User: The target is the Halobacterial output domain-containing protein from Haloarchaeobius, possibly a single domain of it.

Target sequence: MAVGTSSGRHAHLSAREVETVPADVTALRHVDQLDDEAFDQFRGLVDGDTVNVQPAEEAPFEDGEVIVHTAYYRVTLR

Starting nanobody, numbered sequentially along the chain: EVQLVESGGGLVQAGGSLRLSCVASGINVESAALAWYRQPPGNERDWVATIVFGFILYADSVKGRFTVSRDNAKNTLYLQMNSLEPEDTATYYCWDHDRQIWGQGTLVTVSS

A model of the two together, with the target as the first chain:
Amino acid sequence: MAVGTSSGRHAHLSAREVETVPADVTALRHVDQLDDEAFDQFRGLVDGDTVNVQPAEEAPFEDGEVIVHTAYYRVTLR
Amino acid sequence: EVQLVESGGGLVQAGGSLRLSCVASGINVESAALAWYRQPPGNERDWVATIVFGFILYADSVKGRFTVSRDNAKNTLYLQMNSLEPEDTATYYCWDHDRQIWGQGTLVTVSS
Repeated sequence: MAVGTSSGRHAHLSAREVETVPADVTALRHVDQLDDEAFDQFRGLVDGDTVNVQPAEEAPFEDGEVIVHTAYYRVTLR
Repeated sequence: EVQLVESGGGLVQAGGSLRLSCVASGINVESAALAWYRQPPGNERDWVATIVFGFILYADSVKGRFTVSRDNAKNTLYLQMNSLEPEDTATYYCWDHDRQIWGQGTLVTVSS
């Protein structure tokens, strides 16, 4: 039996830098509002990594969310 | 040319209130991505609040005590500070995120 296998689907997080906040954004946070786990994932996303989250429901970001730091980063959840 | 000019700082007793202003020129406050930061003496600048489109975000340390607002007719961003504590002592800066421009700052001193 695989220990740690989620009961649900996993999700892939990625982020890209955007020049402006899109007008259709529904979720926006400042980087200083991220808890330790979300911040650790965010650091990887900014570096260009894809982060796997299992289960997908525990992802600390919403799809299309923008994180305000020195630049804007739009997070994608797939 | 874009300029941000903060004012309204001063000396206030703990528990008091103060309103800071950031008058902008060269941009429209209504549509700009603006923020308040503060720099306590001898420390780095800390994020206080951000306003962008319909979002207003606050640092946990000021939530419930500080309120950001805009007056579009005066092209001015405000920071209303209530229930001030000595730890709020800092130079407060207005920031335009997209243009990466700071104001000159206004000093707030909260005495016990």

Model: Every structure and outcome here is a computational prediction, and none comes from an experiment.

User: What does Leu57Asn do in the nanobody's CDR2?

Model: This design is predicted to bind far worse. Leu57 lies against the target's strand at Leu28, Arg29 and His30, whereas with asparagine no reliable binding arrangement emerges. The shorter, polar side chain probably cannot replace that hydrophobic cover. The starting design remains the parent.

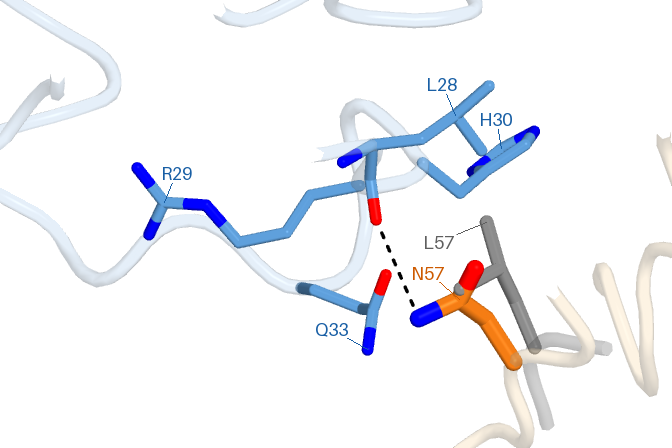
Leu57Asn beside target Leu28, Arg29 and His30, with the old side chain gray, the new one orange and target residues blue. The close-ups each come from a single predicted structure, whose polar contacts are dashed; some don't hold up in repeat predictions, and the text doesn't count them.

User: What about Phe53Trp with Tyr58Ala, both in CDR2?

Model: The modelled interaction stays about as strong, so neither replacement is kept. Phe53 touches the target's Val21. Tryptophan keeps that contact, reaches Ala23 and hydrogen-bonds to the Val21 backbone, yet the pair gains nothing overall. Position 58 only grazes the target's Gln33, as either tyrosine or alanine.

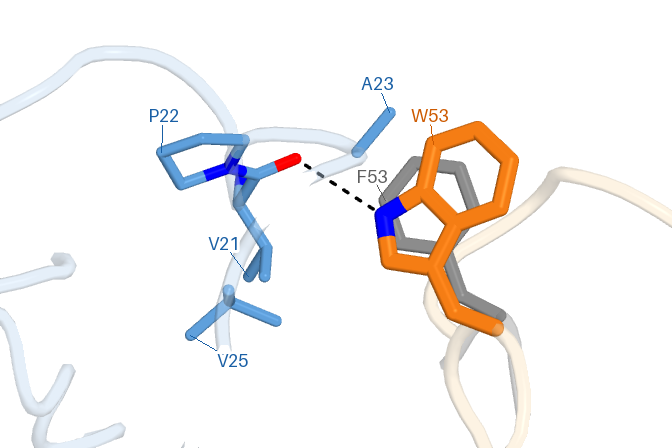
Phe53Trp with target Val21, Pro22, Ala23 and Val25.

User: And Phe55Glu together with Leu57Phe?

Model: The pair is far inferior by the score and is dropped. In the parent, these CDR2 residues together cover the target from Val25 to His30, but the new design has no dependable docked structure. A charge near the target's Leu28 could be costly, as could a rigid ring at binder position 57; the two effects cannot be separated.

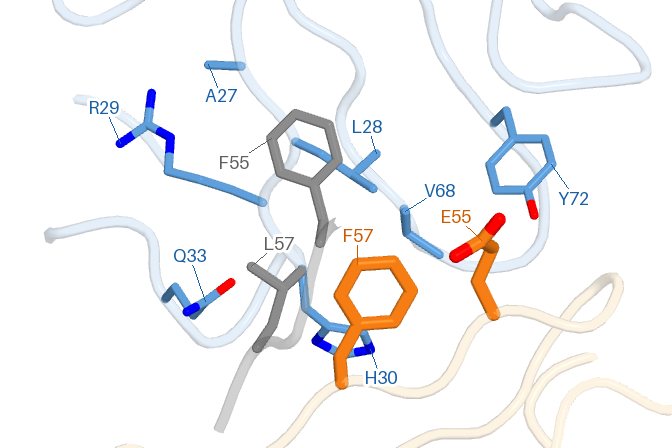
Phe55Glu and Leu57Phe near target Ala27, Leu28, Arg29 and His30.

User: How does Val52Lys in CDR2 fare alongside Asp98Asn in CDR3?

Model: Predicted binding is much weaker, and the parent stays. Val52 rests on the target's Val21 and Leu28, while Asp98 touches and hydrogen-bonds to its Tyr72. With both replaced, the nanobody's placement becomes uncertain. Lysine brings charge to a hydrophobic patch and asparagine is a weaker hydrogen-bond acceptor than aspartate, so either may contribute.

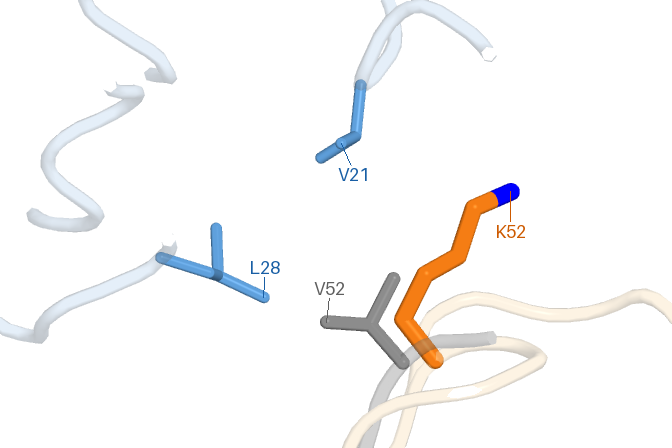
Val52Lys with target Val21 and Leu28.

User: What happens with Phe53Leu alone?

Model: It is predicted to bind better and becomes the new parent. Leucine packs against the target's Val21 just as phenylalanine does, so the contacts do not explain the gain. A smaller, more flexible hydrophobic side chain may simply sit more comfortably beside this loop.

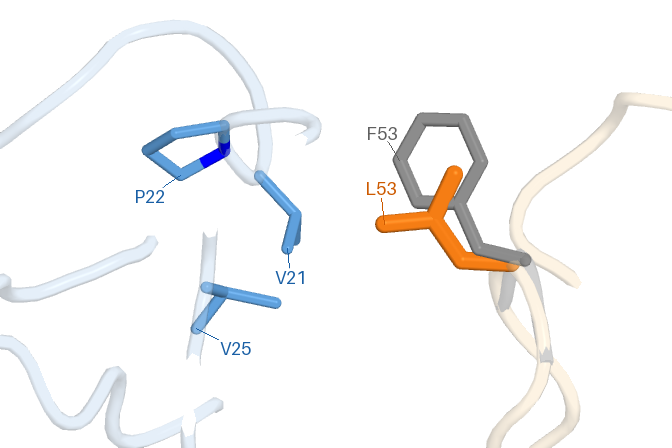
Phe53Leu with target Val21, Pro22 and Val25.

User: What does Val52Tyr do on that parent?

Model: The modelled interaction gets much weaker, and the replacement is set aside. Tyrosine touches the same target residues as valine, Val21 and Leu28. Elsewhere, though, the binder's Leu57 loses the target's His30, and the backbone of its Tyr58 loses a hydrogen bond to Gln33. In these surroundings, the larger ring may shift CDR2 without gaining anything in return.

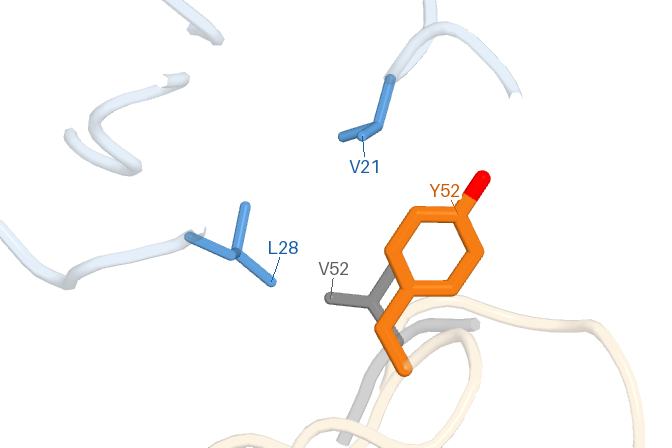
Val52Tyr with target Val21 and Leu28.

User: How about Gly54Gln and Phe55His in CDR2?

Model: This design is superior by the score, and both replacements pass into the parent. Position 54 makes no lasting contact with the target before or after. His55 retains the phenylalanine's packing on the target's Val25 and Leu28 but gives up Ala27. The contacts offer no clear reason for the gain, which could come from the smaller, more polar ring, a change in loop shape, or both.

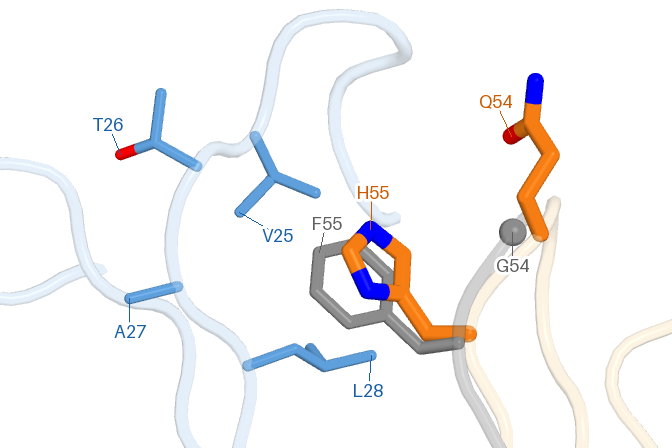
Gly54Gln and Phe55His with target Val25, Thr26, Ala27 and Leu28.

User: And Val52Tyr with Gln54 and His55 in place?

Model: It is predicted to bind far worse than this parent, which is retained. Here Val52 touches only the target's Val21, and with tyrosine no convincing complex is predicted. The neighbouring changes in CDR2 do not appear sufficient to accommodate the ring.

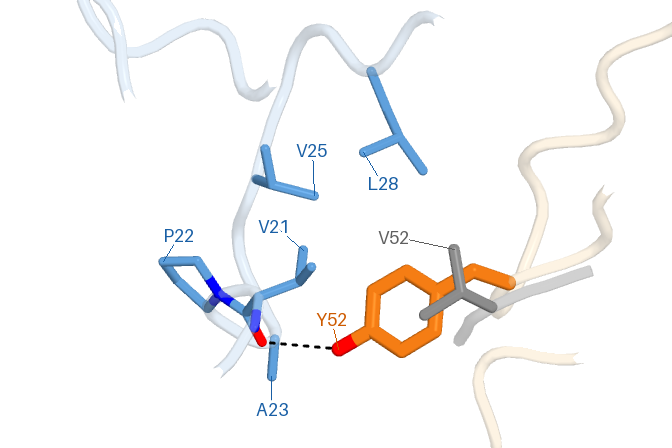
Val52Tyr with target Val21, Ala23, Val25 and Leu28.

User: What does Ala33Leu do in CDR1?

Model: The design is far inferior by the score and is not carried forward. Ala33 only brushes the target's Tyr72, whereas leucine packs against both Val68 and Tyr72. However, the binder's Leu53 comes away from the target's Val21. Added bulk at one hydrophobic patch may be disturbing the fit at another.

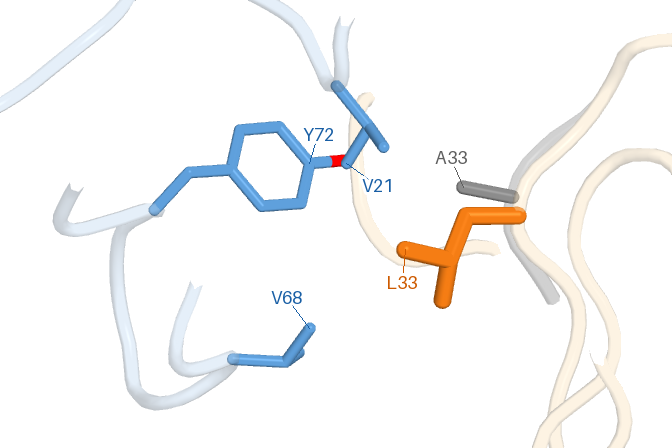
Ala33Leu with target Val21, Val68 and Tyr72.

User: What about Leu53Ala combined with His97Trp in CDR3?

Model: The modelled interaction weakens sharply, so the parent is unchanged. Leu53 contacts the target's Val21 and Ala23. His97 packs against its Ala71 and Tyr72 and hydrogen-bonds to both Tyr72 and the His69 backbone. The new design finds no trustworthy binding position. Alanine removes hydrophobic surface and tryptophan may crowd a polar site, but neither can be singled out.

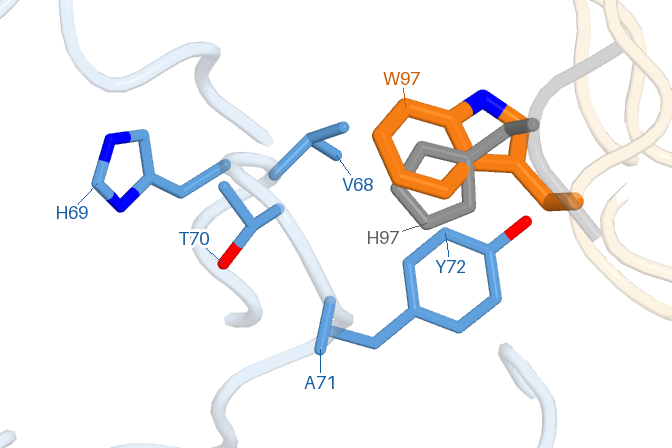
His97Trp with target residues Val68 through Tyr72.

User: And His97Thr by itself?

Model: This design is predicted to bind much worse and is discarded. Threonine still touches the target's Tyr72, but both of the histidine's hydrogen bonds disappear, along with the Ala71 contact. Although polar, threonine is probably too short to bridge the His69 backbone and Tyr72 as the imidazole ring does.

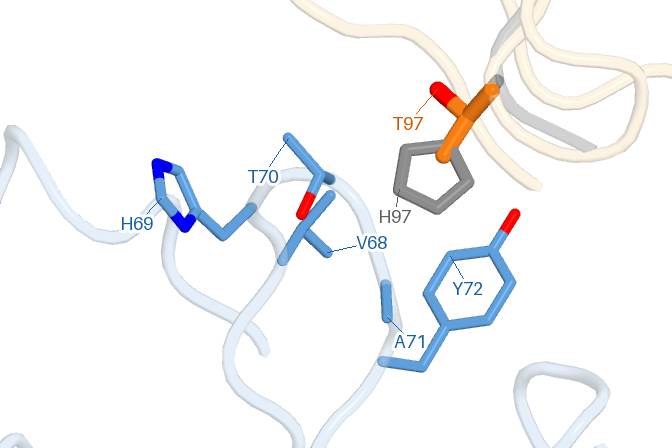
His97Thr with target residues Val68 through Tyr72.

User: How do Tyr58Leu and, in CDR3, Gln100Val fare?

Model: They are about level with the parent by the score and are not adopted. Position 58 keeps its hydrogen bond to the target's Gln33, which uses the binder's backbone and so needs no particular side chain. Valine loses Gln100's bond to the target's Thr70 backbone, and framework Tyr37 loses its bond to His30. Those two bonds seem dispensable in this design.

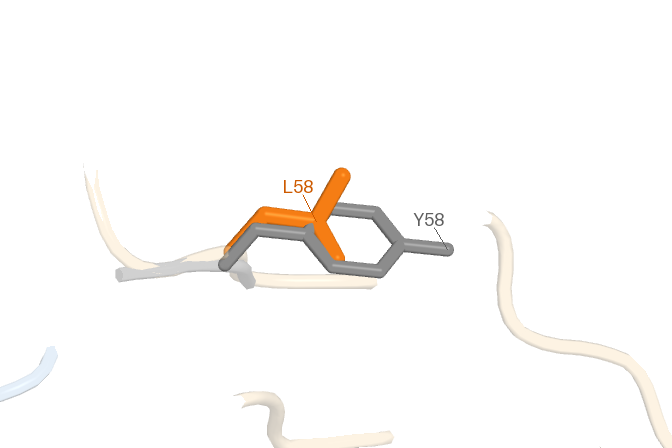
Tyr58Leu, with no target residue near enough to be drawn.

User: What about Thr50Leu with Tyr58Asp in CDR2?

Model: Predicted binding is essentially unchanged, and the parent stays. Thr50 hardly meets the target's His30, while leucine packs against Val68, which the binder's His97 now touches too. Asp58 preserves the backbone bond to the target's Gln33. The extra packing brings no net benefit in this pairing.

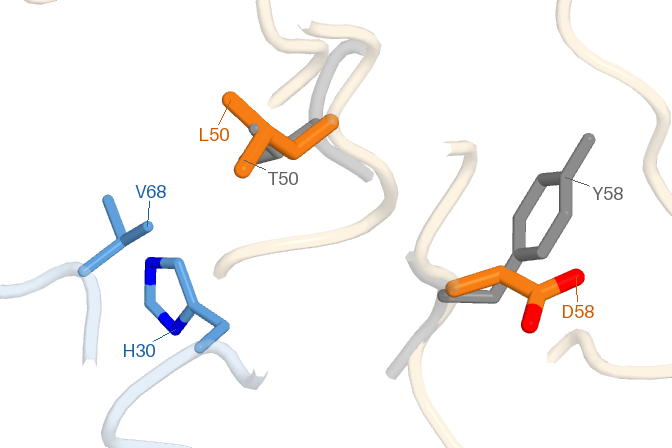
Thr50Leu and Tyr58Asp with target His30 and Val68.

User: What happens with Tyr58Leu and His97Met?

Model: The modelled interaction gets weaker, and the pair is left behind. Leu58 keeps the backbone bond to the target's Gln33. Met97 lies against Val68, Thr70, Ala71 and Tyr72 but makes neither of the histidine's hydrogen bonds. The binder's Val52 and Trp95 gain packing on Tyr72 and Thr70, respectively, while its His55 leaves Val25, and the bonds from Tyr37 to His30 and from Asp98 to Tyr72 vanish. Since Leu58 is tolerated in another pairing, methionine is the likelier cause, with broader packing apparently failing to repay the lost hydrogen bonds.

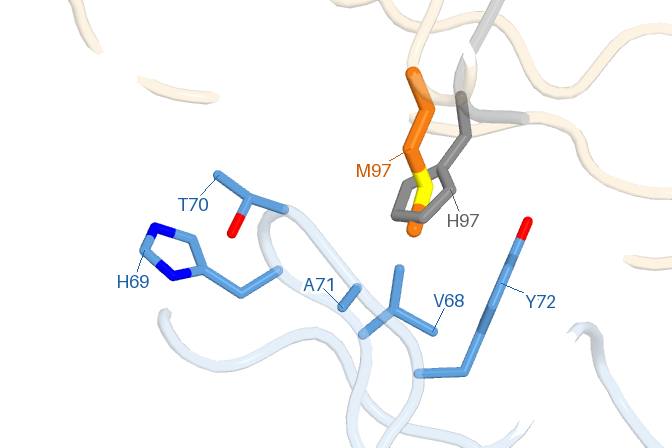
His97Met with target residues Val68 through Tyr72.

User: And Leu57Met with His97Lys?

Model: This design is far inferior by the score, so the parent holds. Leu57's packing along the target's Leu28 to His30 and His97's bonds to His69 and Tyr72 give way to a complex too uncertain to interpret. Methionine lacks leucine's branched shape, and lysine cannot accept a hydrogen bond as histidine can. Either difference could matter.

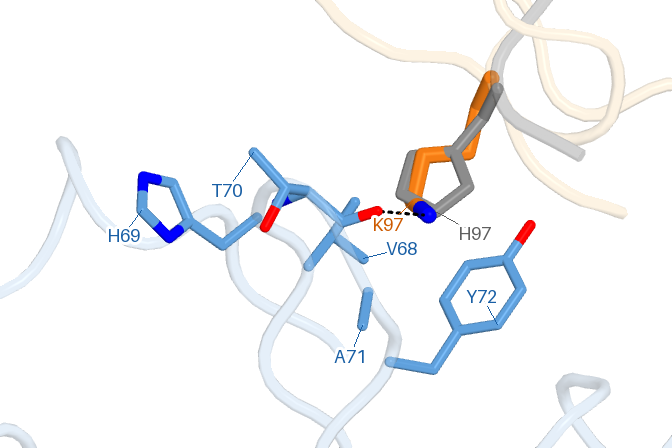
His97Lys with target residues Val68 through Tyr72.

User: What do Ala33Leu and Val52Tyr do together?

Model: The design is predicted to bind better and takes over as parent. Leu33 packs against the target's Val68 and Tyr72, where alanine scarcely reaches Tyr72. Tyr52 keeps valine's contact with Val21, adds Leu28 and hydrogen-bonds to the Val21 backbone. Meanwhile, the binder's Leu53 loses Val21 and its Leu57 loses His30.

Each replacement alone is far inferior by the score on the same parent, so the gain belongs to the combination. One possible reading is that Leu33 favors a slightly shifted fit in which tyrosine can form its hydrogen bond and make up for Leu53's departure from Val21.

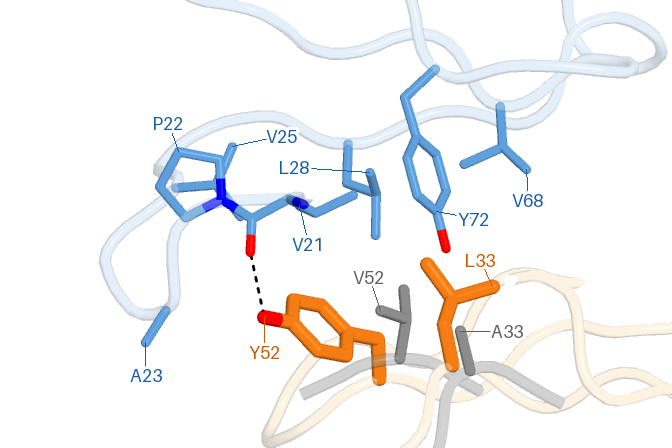
Ala33Leu and Val52Tyr with target Val21, Leu28, Val68 and Tyr72.

User: How does Leu57Glu fare on this parent?

Model: The modelled interaction becomes far weaker, and leucine stays. Glutamate touches and hydrogen-bonds to the target's Gln33, but abandons leucine's packing on Leu28 and Arg29. As with asparagine, a polar side chain seems a poor substitute for hydrophobic contact with this strand.

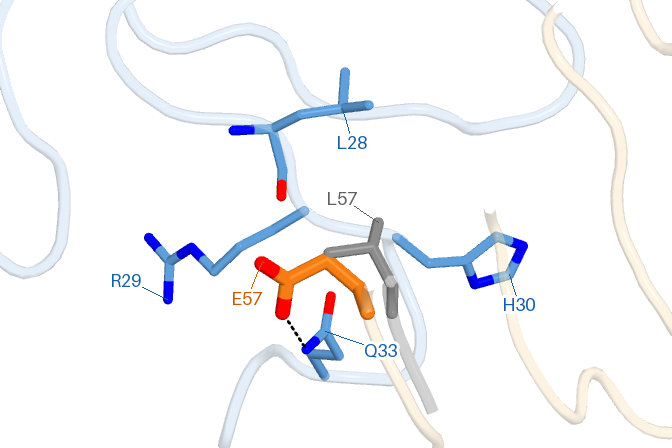
Leu57Glu with target Leu28, Arg29, His30 and Gln33.

User: Which design is best overall?

Model: It is the one carrying Ala33Leu, Val52Tyr, Phe53Leu, Gly54Gln and Phe55His. It is predicted to bind far better than the starting nanobody, and its interface is modelled with confidence.

Its sequence: EVQLVESGGGLVQAGGSLRLSCVASGINVESALLAWYRQPPGNERDWVATIYLQHILYADSVKGRFTVSRDNAKNTLYLQMNSLEPEDTATYYCWDHDRQIWGQGTLVTVSS

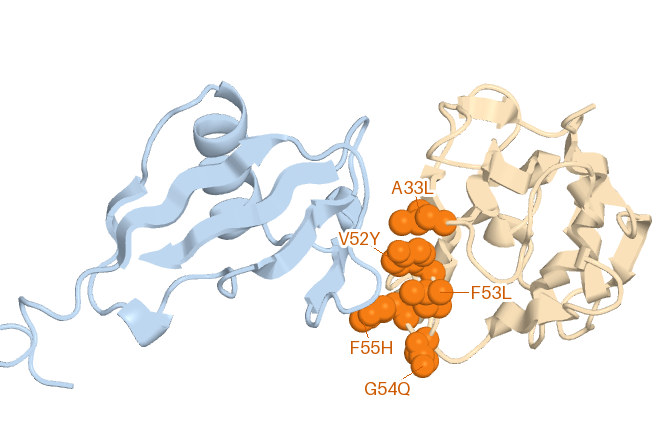
The whole final complex, with the target pale blue, the binder pale orange and side chains that differ from the start as orange spheres.

User: What does this target want from a binder?

Model: The predictions favor hydrophobic and aromatic cover along the target's Val21 to Arg29. The binder's Leu57 lies on Leu28 and Arg29, and Leu53, preferred over phenylalanine, meets Ala23. Tyr52 and His55 both pack against Leu28 and hydrogen-bond to the backbone at Val21 and Val25, respectively. Tyr52 is favored only alongside Leu33, which covers the target's Val68 and Tyr72.

Around Tyr72, they favor well-placed hydrogen bonds. The binder's His97 links that residue to the target's His69 backbone, and Asp98 also bonds to Tyr72, though its contribution is never isolated. Framework Trp47, against the target's His30, Asp32 and Gln33, and Tyr37, bonded to His30, complete the interface, but neither is varied. Binder positions 50, 58 and 100 appear more forgiving.

The predictions argue against polar or charged side chains at binder position 57, replacing His97, and enlarging 33 or 52 alone. Designs with a charge at 52 or 55 also fare poorly, though each carries a second replacement. Added contacts are favored only when the whole fit accommodates them.